# A minibinder on the surface of a bacterial SCP2 domain

The starting design was a 92-residue minibinder that laid two helices against a largely nonpolar patch on its target, a bacterial SCP2 domain-containing protein. All structures here were modeled, and every effect on binding is a prediction rather than a measurement.

Target sequence: MREGNMTKATFKSKKEFKEVMDKLFTIMSTDPKVGPKLAVARVPQRWEFTDMGLVLNATFADEKAARKGHFLKWVWGDEECDWESEVEMKMKSDVANKYFQGKENVPVAVATGRIKTRGNFAKALKLIPITKPIYEKYRRMLEEEGYEHLLL

Starting binder: EEETNDADEVPGDPDEPATREDVEIYLSFIKQLIELARNSGDKARGYRYIYLFVKKVLFNQRTARQPLIDRLEELGPGDPAIRHAIDAFRTA

Computed backbone of the complex, before any changes:
């Protein structure tokens, strides 16, 4: 089976990466279980994707948006961000793809520095497992929306 | 040349007292690494991951240190992977 061989799932471009991350954060923001947990944490997050040279700043949405089921807001880049991050997460794009599909060994990735966390350590580490319910939804989005080359 | 300034690390308090919830979060990750080491055919690599997590990730969480050691002792200090985690805290 081809799935038993090493499969290289890589983003075709910075543009594709931004598209997929926007869709992923939309999934997390609107998920009725994960969205509220991320919002209640009230932890502004800075995601740095080192191989793409991109930064995504995400935080909890205001109460008006949350009442409509949109629990997060996010912007690309630091210059577009009007809040301070409390937690920073740094990784390569392929690590992010693995992580959100549930294919990354998270404790090992953190221990070895494939996922670097900084800032409020307990909150940083707590955010990582909150995304577990998203794995299947992210994989389904990749399959259904023309990103099958990213499936692991 | 003022590119490096170790004295001006992130403002805030990285030594903020650890809550009980903080300790449980840290313990959860350590437990996952212990389980990995127990099931690994390469014990040295498994113990190395525990060491790296304690020394590089939890290094500045000083108030969580003794509570984590206490919790690990409760789990079974005779287990080599648990012993390794305790020893990593104690050599810090």
């Amino acid at each position: 089976m081809r799935e038993g061989n090493m499969t290289k799932a890589t983003f075709k471009s910075k543009k594709e990466f931004k598209e997929v991350m926007d869709k992923l954060f939309t999934i997390m923001s609107t998920d009725p279980k994960v969205g509220p947990k991320l919002a209640v944490a009230r932890v502004p997050q800075r995601w740095e994707f080192t191989d793409m040279g991109l930064v995504l700043n995400a935080t909890f949405a205001d109460e008006k948006a949350a009442r409509k089921g949109h629990f997060l807001k996010w912007v690309w880049g630091d210059e577009e961000c009007d809040w301070e991050s409390e937690v920073e997460m740094k990784m390569k794009s392929d690590v992010a793809n693995k992580y959100f599909q549930g294919k990354e060994n998270v404790p090992v990735a953190v221990a070895t520095g494939r996922i670097k966390t900084r800032g409020n350590f307990a909150k940083a580490l707590k955010l990582i497992p909150i995304t577990k319910p998203i794995y299947e939804k992210y994989r389904r989005m990749l399959e259904e929306e023309g990103y099958e080359h990213l499936l692991l | 040349e003022e590119e490096t300034n170790d004295a001006d690390e992130v403002p805030g308090d990285p030594d903020e007292p650890a809550t009980r919830e903080d300790v449980e979060i840290y313990l959860s990750f350590i437990k996952q690494l212990i389980e990995l080491a127990r099931n690994s055919g390469d014990k040295a690599r498994g113990y190395r991951y525990i060491y790296l997590f304690v020394k590089k990730v939890l290094f500045n969480q000083r108030t969580a240190r003794q509570p984590l050691i206490d919790r690990l002792e409760e789990l079974g200090p005779g287990d080599p992977a648990i012993r390794h985690a305790i020893d990593a805290f104690r050599t810090a």

Residues belong to the binder unless marked as the target's. On helix 1, I25, Y26 and F29 gathered around target L125, with F29 also reaching target V106, P107 and I128. L33 covered target P107 and V108, and E21 formed a salt bridge with target K126. From helix 2, Y49, L52, F53 and V57 lay along the target stretch from V108 to T112.

## The helices over target P107 to T112

Y49W left predicted affinity about the same. Tyrosine had touched target V108 and T112, whereas tryptophan kept only V108, and elsewhere E21 settled against target K126. The larger ring offered no evident advantage, so the starting design remained the parent sequence, the best so far and the basis for further mutations.

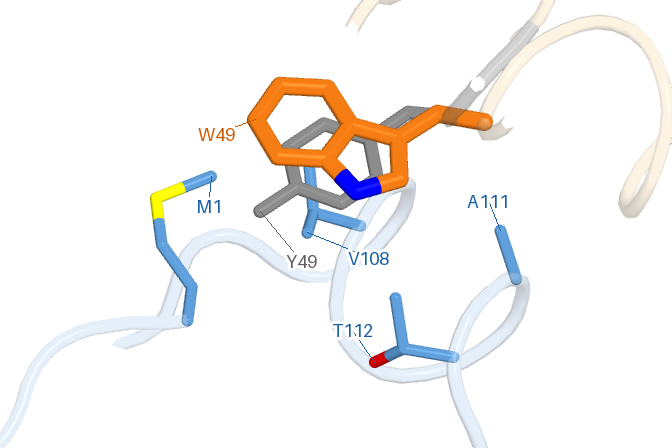
Y49W, with the old side chain in gray, the new in orange, and target residues including V108, A111 and T112 in blue. Throughout, dashed lines are the polar contacts of just the one model drawn; the text follows the consensus of the predictions, so the two can differ.

L33F was computed to be unfavorable. Phenylalanine met target P107 and V108 just as leucine had, but neighboring F29 lost target V106. The rigid ring may have disturbed that neighbor's fit without finding new partners.

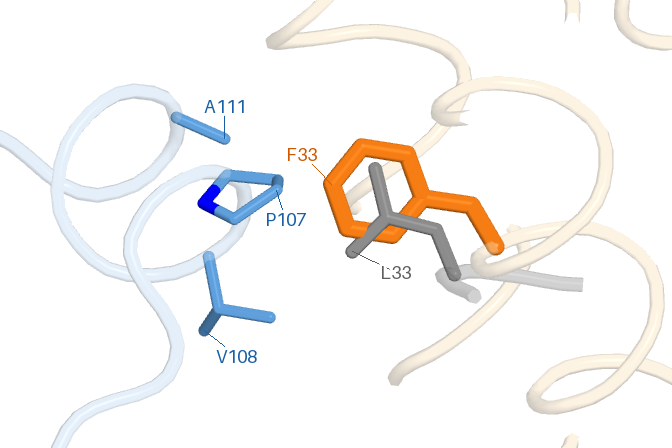
L33F beside target P107, V108 and A111.

The L52W variant was predicted to bind more weakly. Tryptophan added target V110 to leucine's contact with target A111, but the binder shifted. Despite some gains elsewhere, V57 lost target V110 and Y49 lost target V108, suggesting that one residue's extra reach came at its neighbors' expense.

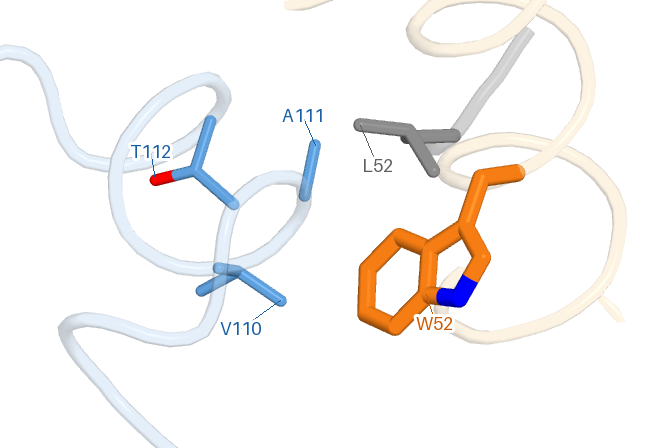
L52W near target V110, A111 and T112.

With L36Q, L52F and F53K together, predicted affinity decreased sharply. The binder could not be placed reliably, leaving no new contacts to interpret. F53 had covered target V110 and A111, where burying a charged lysine would probably be costly, although that mutation was not tested alone.

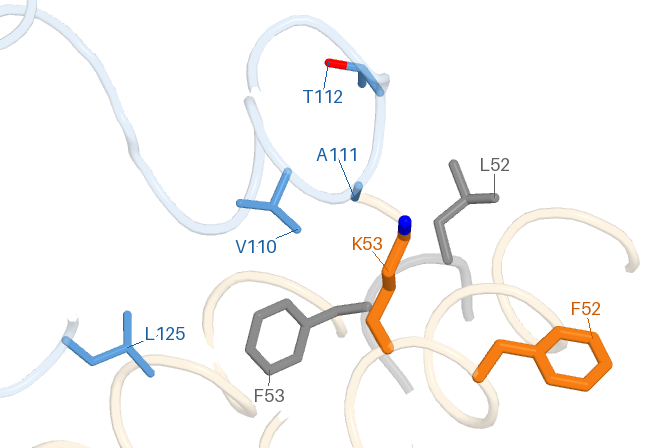
F53K and L52F with target V110, A111, T112 and L125.

Combining E21K, L33E and L52F gave a variant expected to be a much weaker binder. Its position on the target was uncertain. Lysine reversed the charge that had paired with target K126, and glutamate replaced a leucine that had faced nonpolar target P107 and V108. Either mismatch, or the ring at 52, could have contributed.

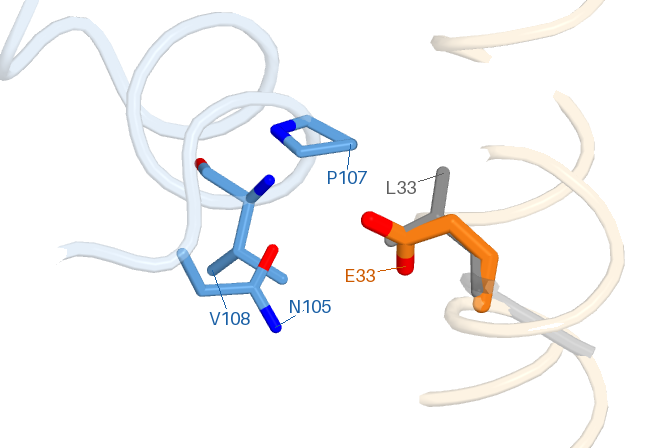
L33E near target N105, P107 and V108.

The variant carrying L33K, Y49E and L58Y was far inferior by the score, and no dependable binding arrangement emerged. L33 and Y49 had both rested on target V108, while L58 had no lasting partner. Charged groups give up favorable interactions with water when buried, and a valine side chain probably offered nothing in return.

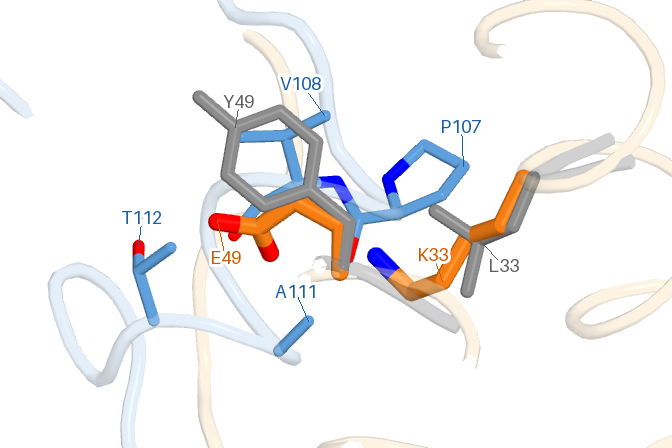
Y49E and L33K, with the variant superimposed on the earlier pose, near target P107, V108, A111 and T112.

## The core between target P107 and L125

F29L, Q32I and L33Y were computed to be strongly unfavorable together. In a shifted pose, L29 retained only target L125 from phenylalanine's broad footprint. I32 still touched target P107, and Y33 hydrogen-bonded to that proline's backbone while trading target V108 for A111. The new bond apparently could not repay the lost packing.

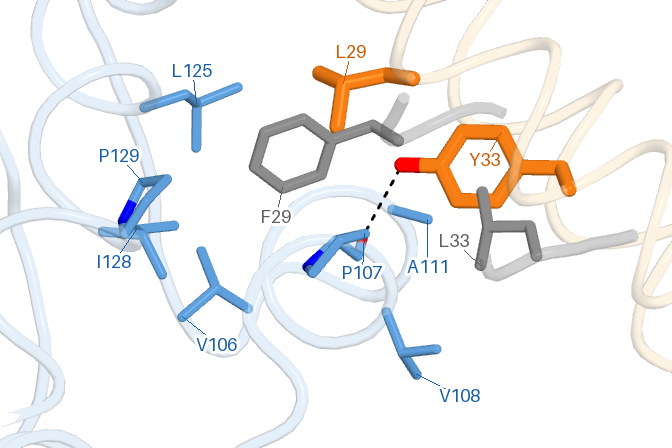
F29L and L33Y among target V106, P107, V108, A111, L125 and I128.

Predicted affinity decreased with I25E. Isoleucine had nestled against target L125 and K126, but glutamate only grazed target K126 and P129. The binder moved, separating Y26 from target L125 and F29 from target V106. No salt bridge formed with E25 despite the nearby lysine, which suggests that this site called for nonpolar bulk.

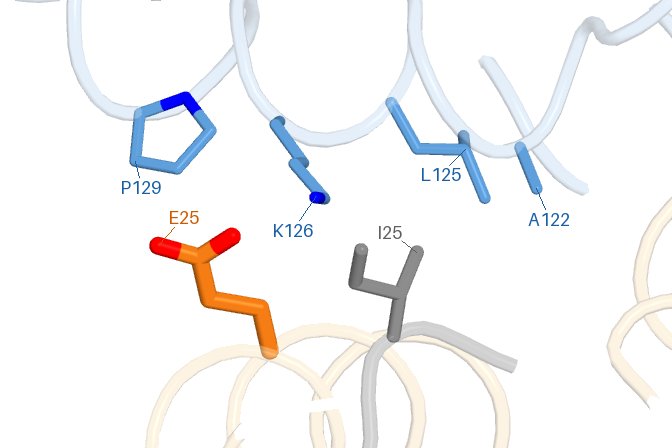
I25E beside target A122, L125, K126 and P129.

A variant with Y26L, F29I and L52I was predicted to bind more weakly. Position 26 exchanged target L125 for F121, I29 held only target P107, and I52 kept target A111. F53 reached target L125 as the pose adjusted, but this seemingly did not replace the coverage from helix 1's aromatic rings.

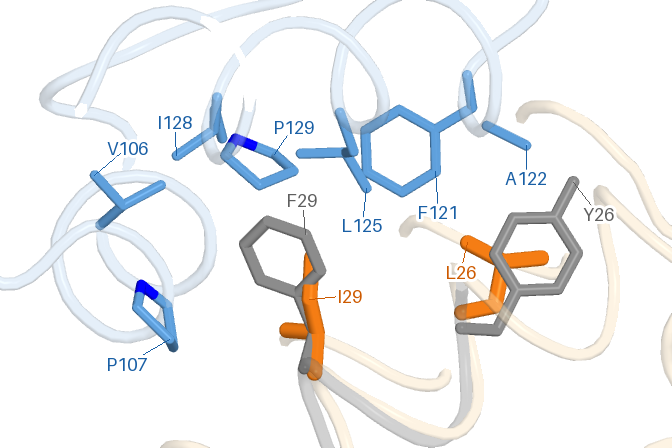
F29I and Y26L with target V106, P107, F121, A122, L125 and I128.

Q32W, L33F and F53E together were far inferior by the score. The original residues had covered target P107, V108, V110 and A111, whereas the variant had no trustworthy placement. L33F had already been unfavorable alone, and a carboxylate facing nonpolar surface at 53 plausibly added to the cost.

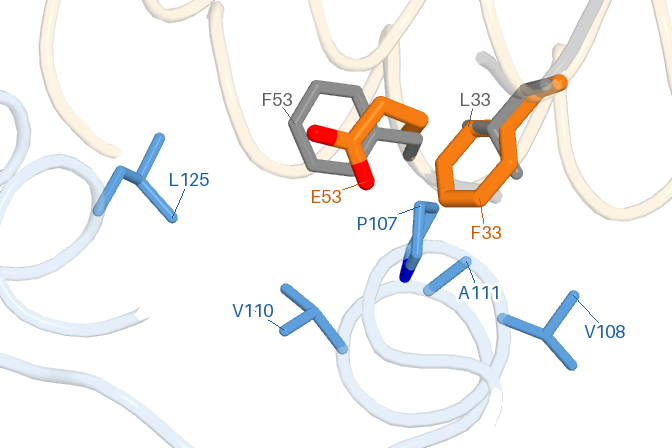
F53E and L33F, with the variant laid over the earlier pose, near target P107, V108, V110, A111 and L125.

## The N-terminal loop and the margins of the helical face

G12A was computed to be favorable, and this variant became the parent sequence. Neither glycine nor alanine touched the target consistently, but the binder repositioned. D22 gained target K126, Y49 gained target A111 and F53 gained target L125, while I25 and Y26 lost target L125 and F29 lost target V106. These exchanges did not clearly explain the result. Alanine restricts the backbone more than glycine does and may have steadied the loop.

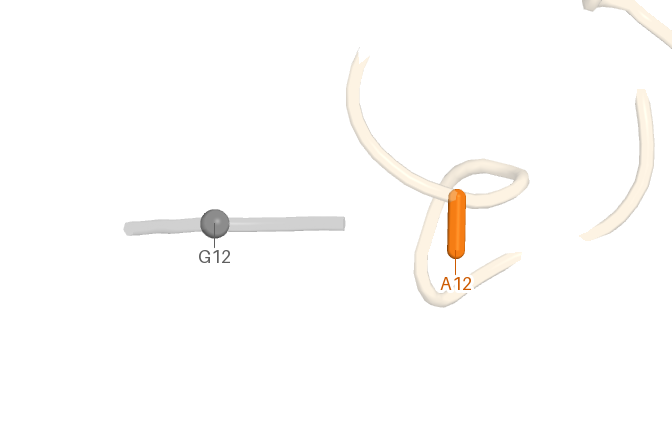
G12A, with the old binder superimposed on the new pose and no target residue near enough to draw.

Adding E9N left predicted affinity essentially unchanged. Glutamate had only brushed target R118, while asparagine rested against target T117 and hydrogen-bonded to it. An exposed hydrogen bond may merely replace one with water. The mutation was not kept.

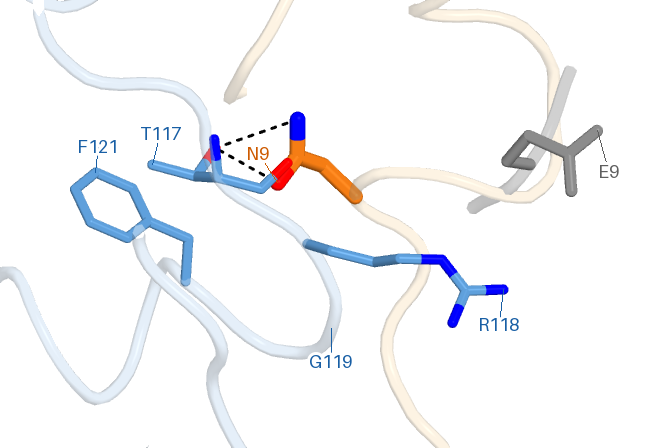
E9N, with the old binder laid over the new pose, near target T117, R118, G119 and F121.

The V10E, Y51R and F59R variant was expected to be a much weaker binder. Position 10 lost its light touch on target G119, and positions 51 and 59 had no stable partners before or after. Elsewhere, the parent's hydrogen bonds from K56 to the target V110 backbone and from Q61 to target N120 disappeared. The new charges may have acted indirectly, by unsettling the binder's own structure.

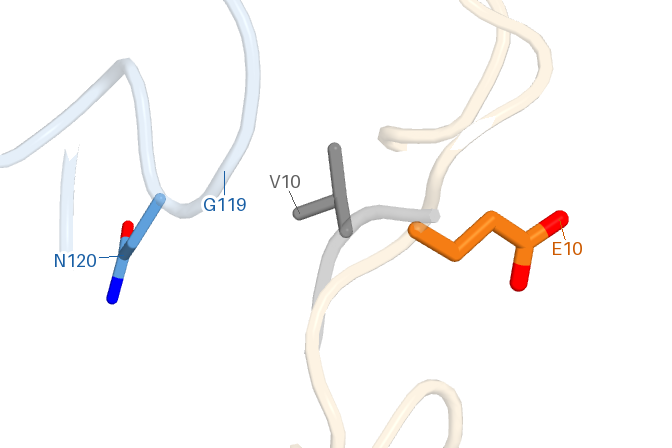
V10E near target G119 and N120.

With D6N, F29I and L36F, predicted affinity fell steeply. Position 6 remained without a regular partner, and F36 made firmer contact with target V108. However, I29 lacked phenylalanine's reach to target I128, and L52 lost target A111. Shortening residue 29 was again a plausible cause, though not an isolated one.

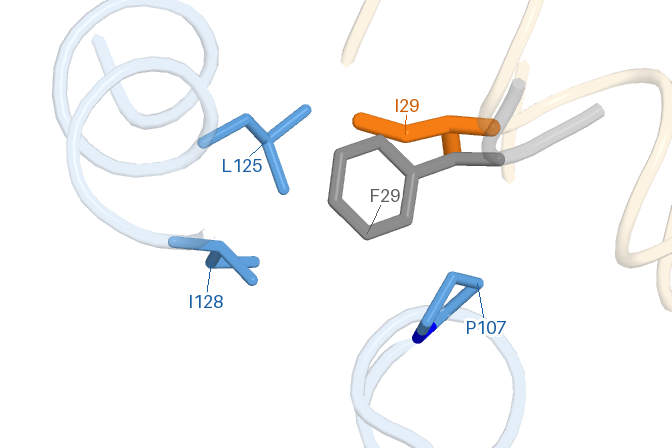
F29I beside target P107, L125 and I128.

L36Y, Y49Q and L52W together were comparable to the parent sequence by the score and were not retained. In a shifted pose, Y36 covered target V108 and T112, formerly partners of Y49, while Q49 only skimmed the surface and W52 left target A111. One tyrosine may have substituted for the other. L52W had been unfavorable alone in the starting design, so its cost was perhaps offset or avoided here.

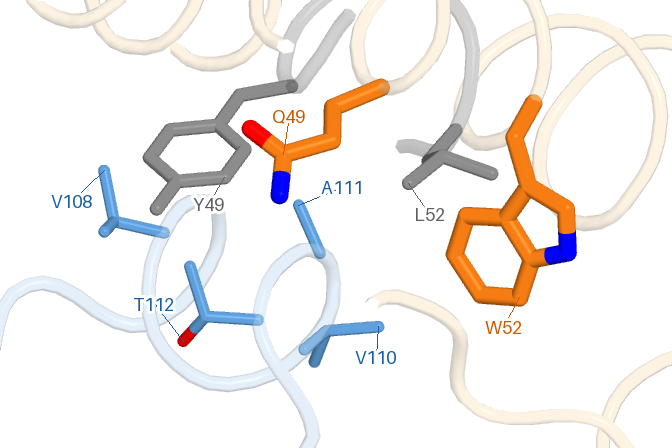
Y49Q and L52W near target V108, V110, A111 and T112.

The combination of V10E, A12G and E16A was predicted to bind far more weakly. None of the new residues held a target contact, V10's faint contact with target G119 was gone, and K56 came away from target V110 as the binder moved. Reversing G12A probably contributed, and V10E had now accompanied two large losses.

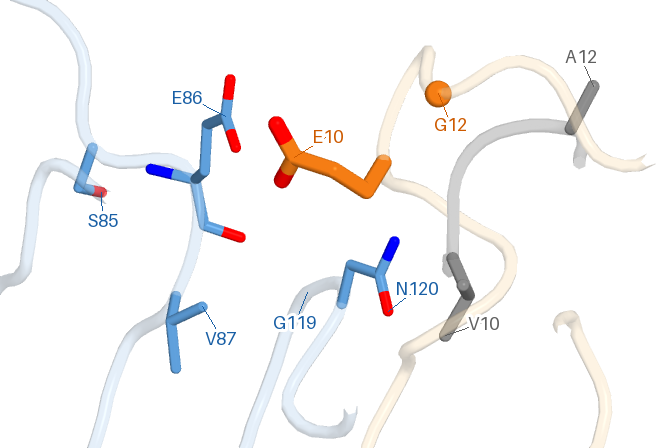
V10E and A12G with target S85, E86, V87, G119 and N120.

With E16A, L52R and H84F, predicted affinity increased, and all three mutations entered the parent sequence. Arginine preserved leucine's contact with target A111, presumably through its aliphatic stem, while positions 16 and 84 had no persistent contacts in either form. The pose shifted, shedding some helical contacts as D6 formed a salt bridge with target K116 and D8 met target K90. Closer engagement of the loop may explain the gain, but no single mutation could be credited.

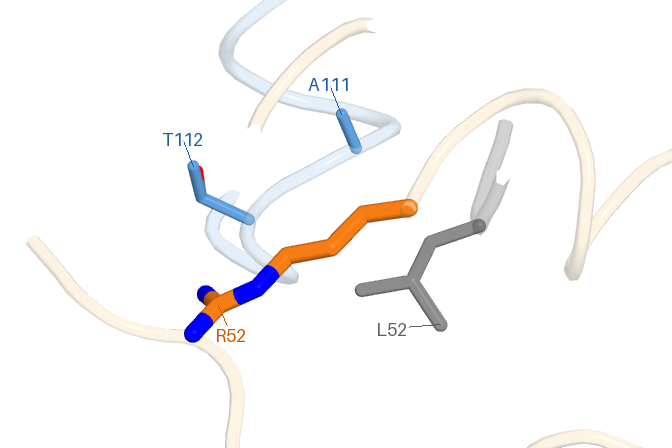
L52R beside target A111 and T112.

## The whole interface

The best design overall carried G12A, E16A, L52R and H84F and was predicted to bind far more tightly than the start.

Final binder: EEETNDADEVPADPDAPATREDVEIYLSFIKQLIELARNSGDKARGYRYIYRFVKKVLFNQRTARQPLIDRLEELGPGDPAIRFAIDAFRTA

Its interface was modeled with confidence. In the loop, V10 and A12 made backbone-to-backbone hydrogen bonds with target G119, while D6 and D8 formed salt bridges with target K116 and K90, respectively. On helix 1, D22 paired with target K126.

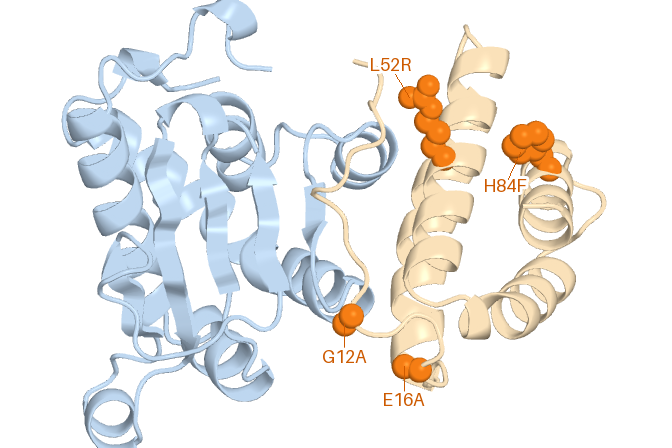
The final complex, with the target in pale blue, the binder in pale orange and side chains that differ from the start as orange spheres.

The predictions favored a nonpolar center: isoleucine at 25 and aromatic rings at 26, 29 and 53 around target L125, with leucine at 33 over target P107 and V108. Single mutations supported the choices at 25 and 33, whereas the case for the rings rested on combined changes. Around that center, they favored acidic residues facing the target's lysines and a loop with valine at 10 and alanine at 12. Positions 49 and 52 were more permissive, accepting tryptophan and, in combination, arginine, respectively. The predictions argued against charges at 10, 25, 33 or 53, a smaller side chain at 29, and added bulk that displaced neighboring contacts, as with L33F or L52W alone.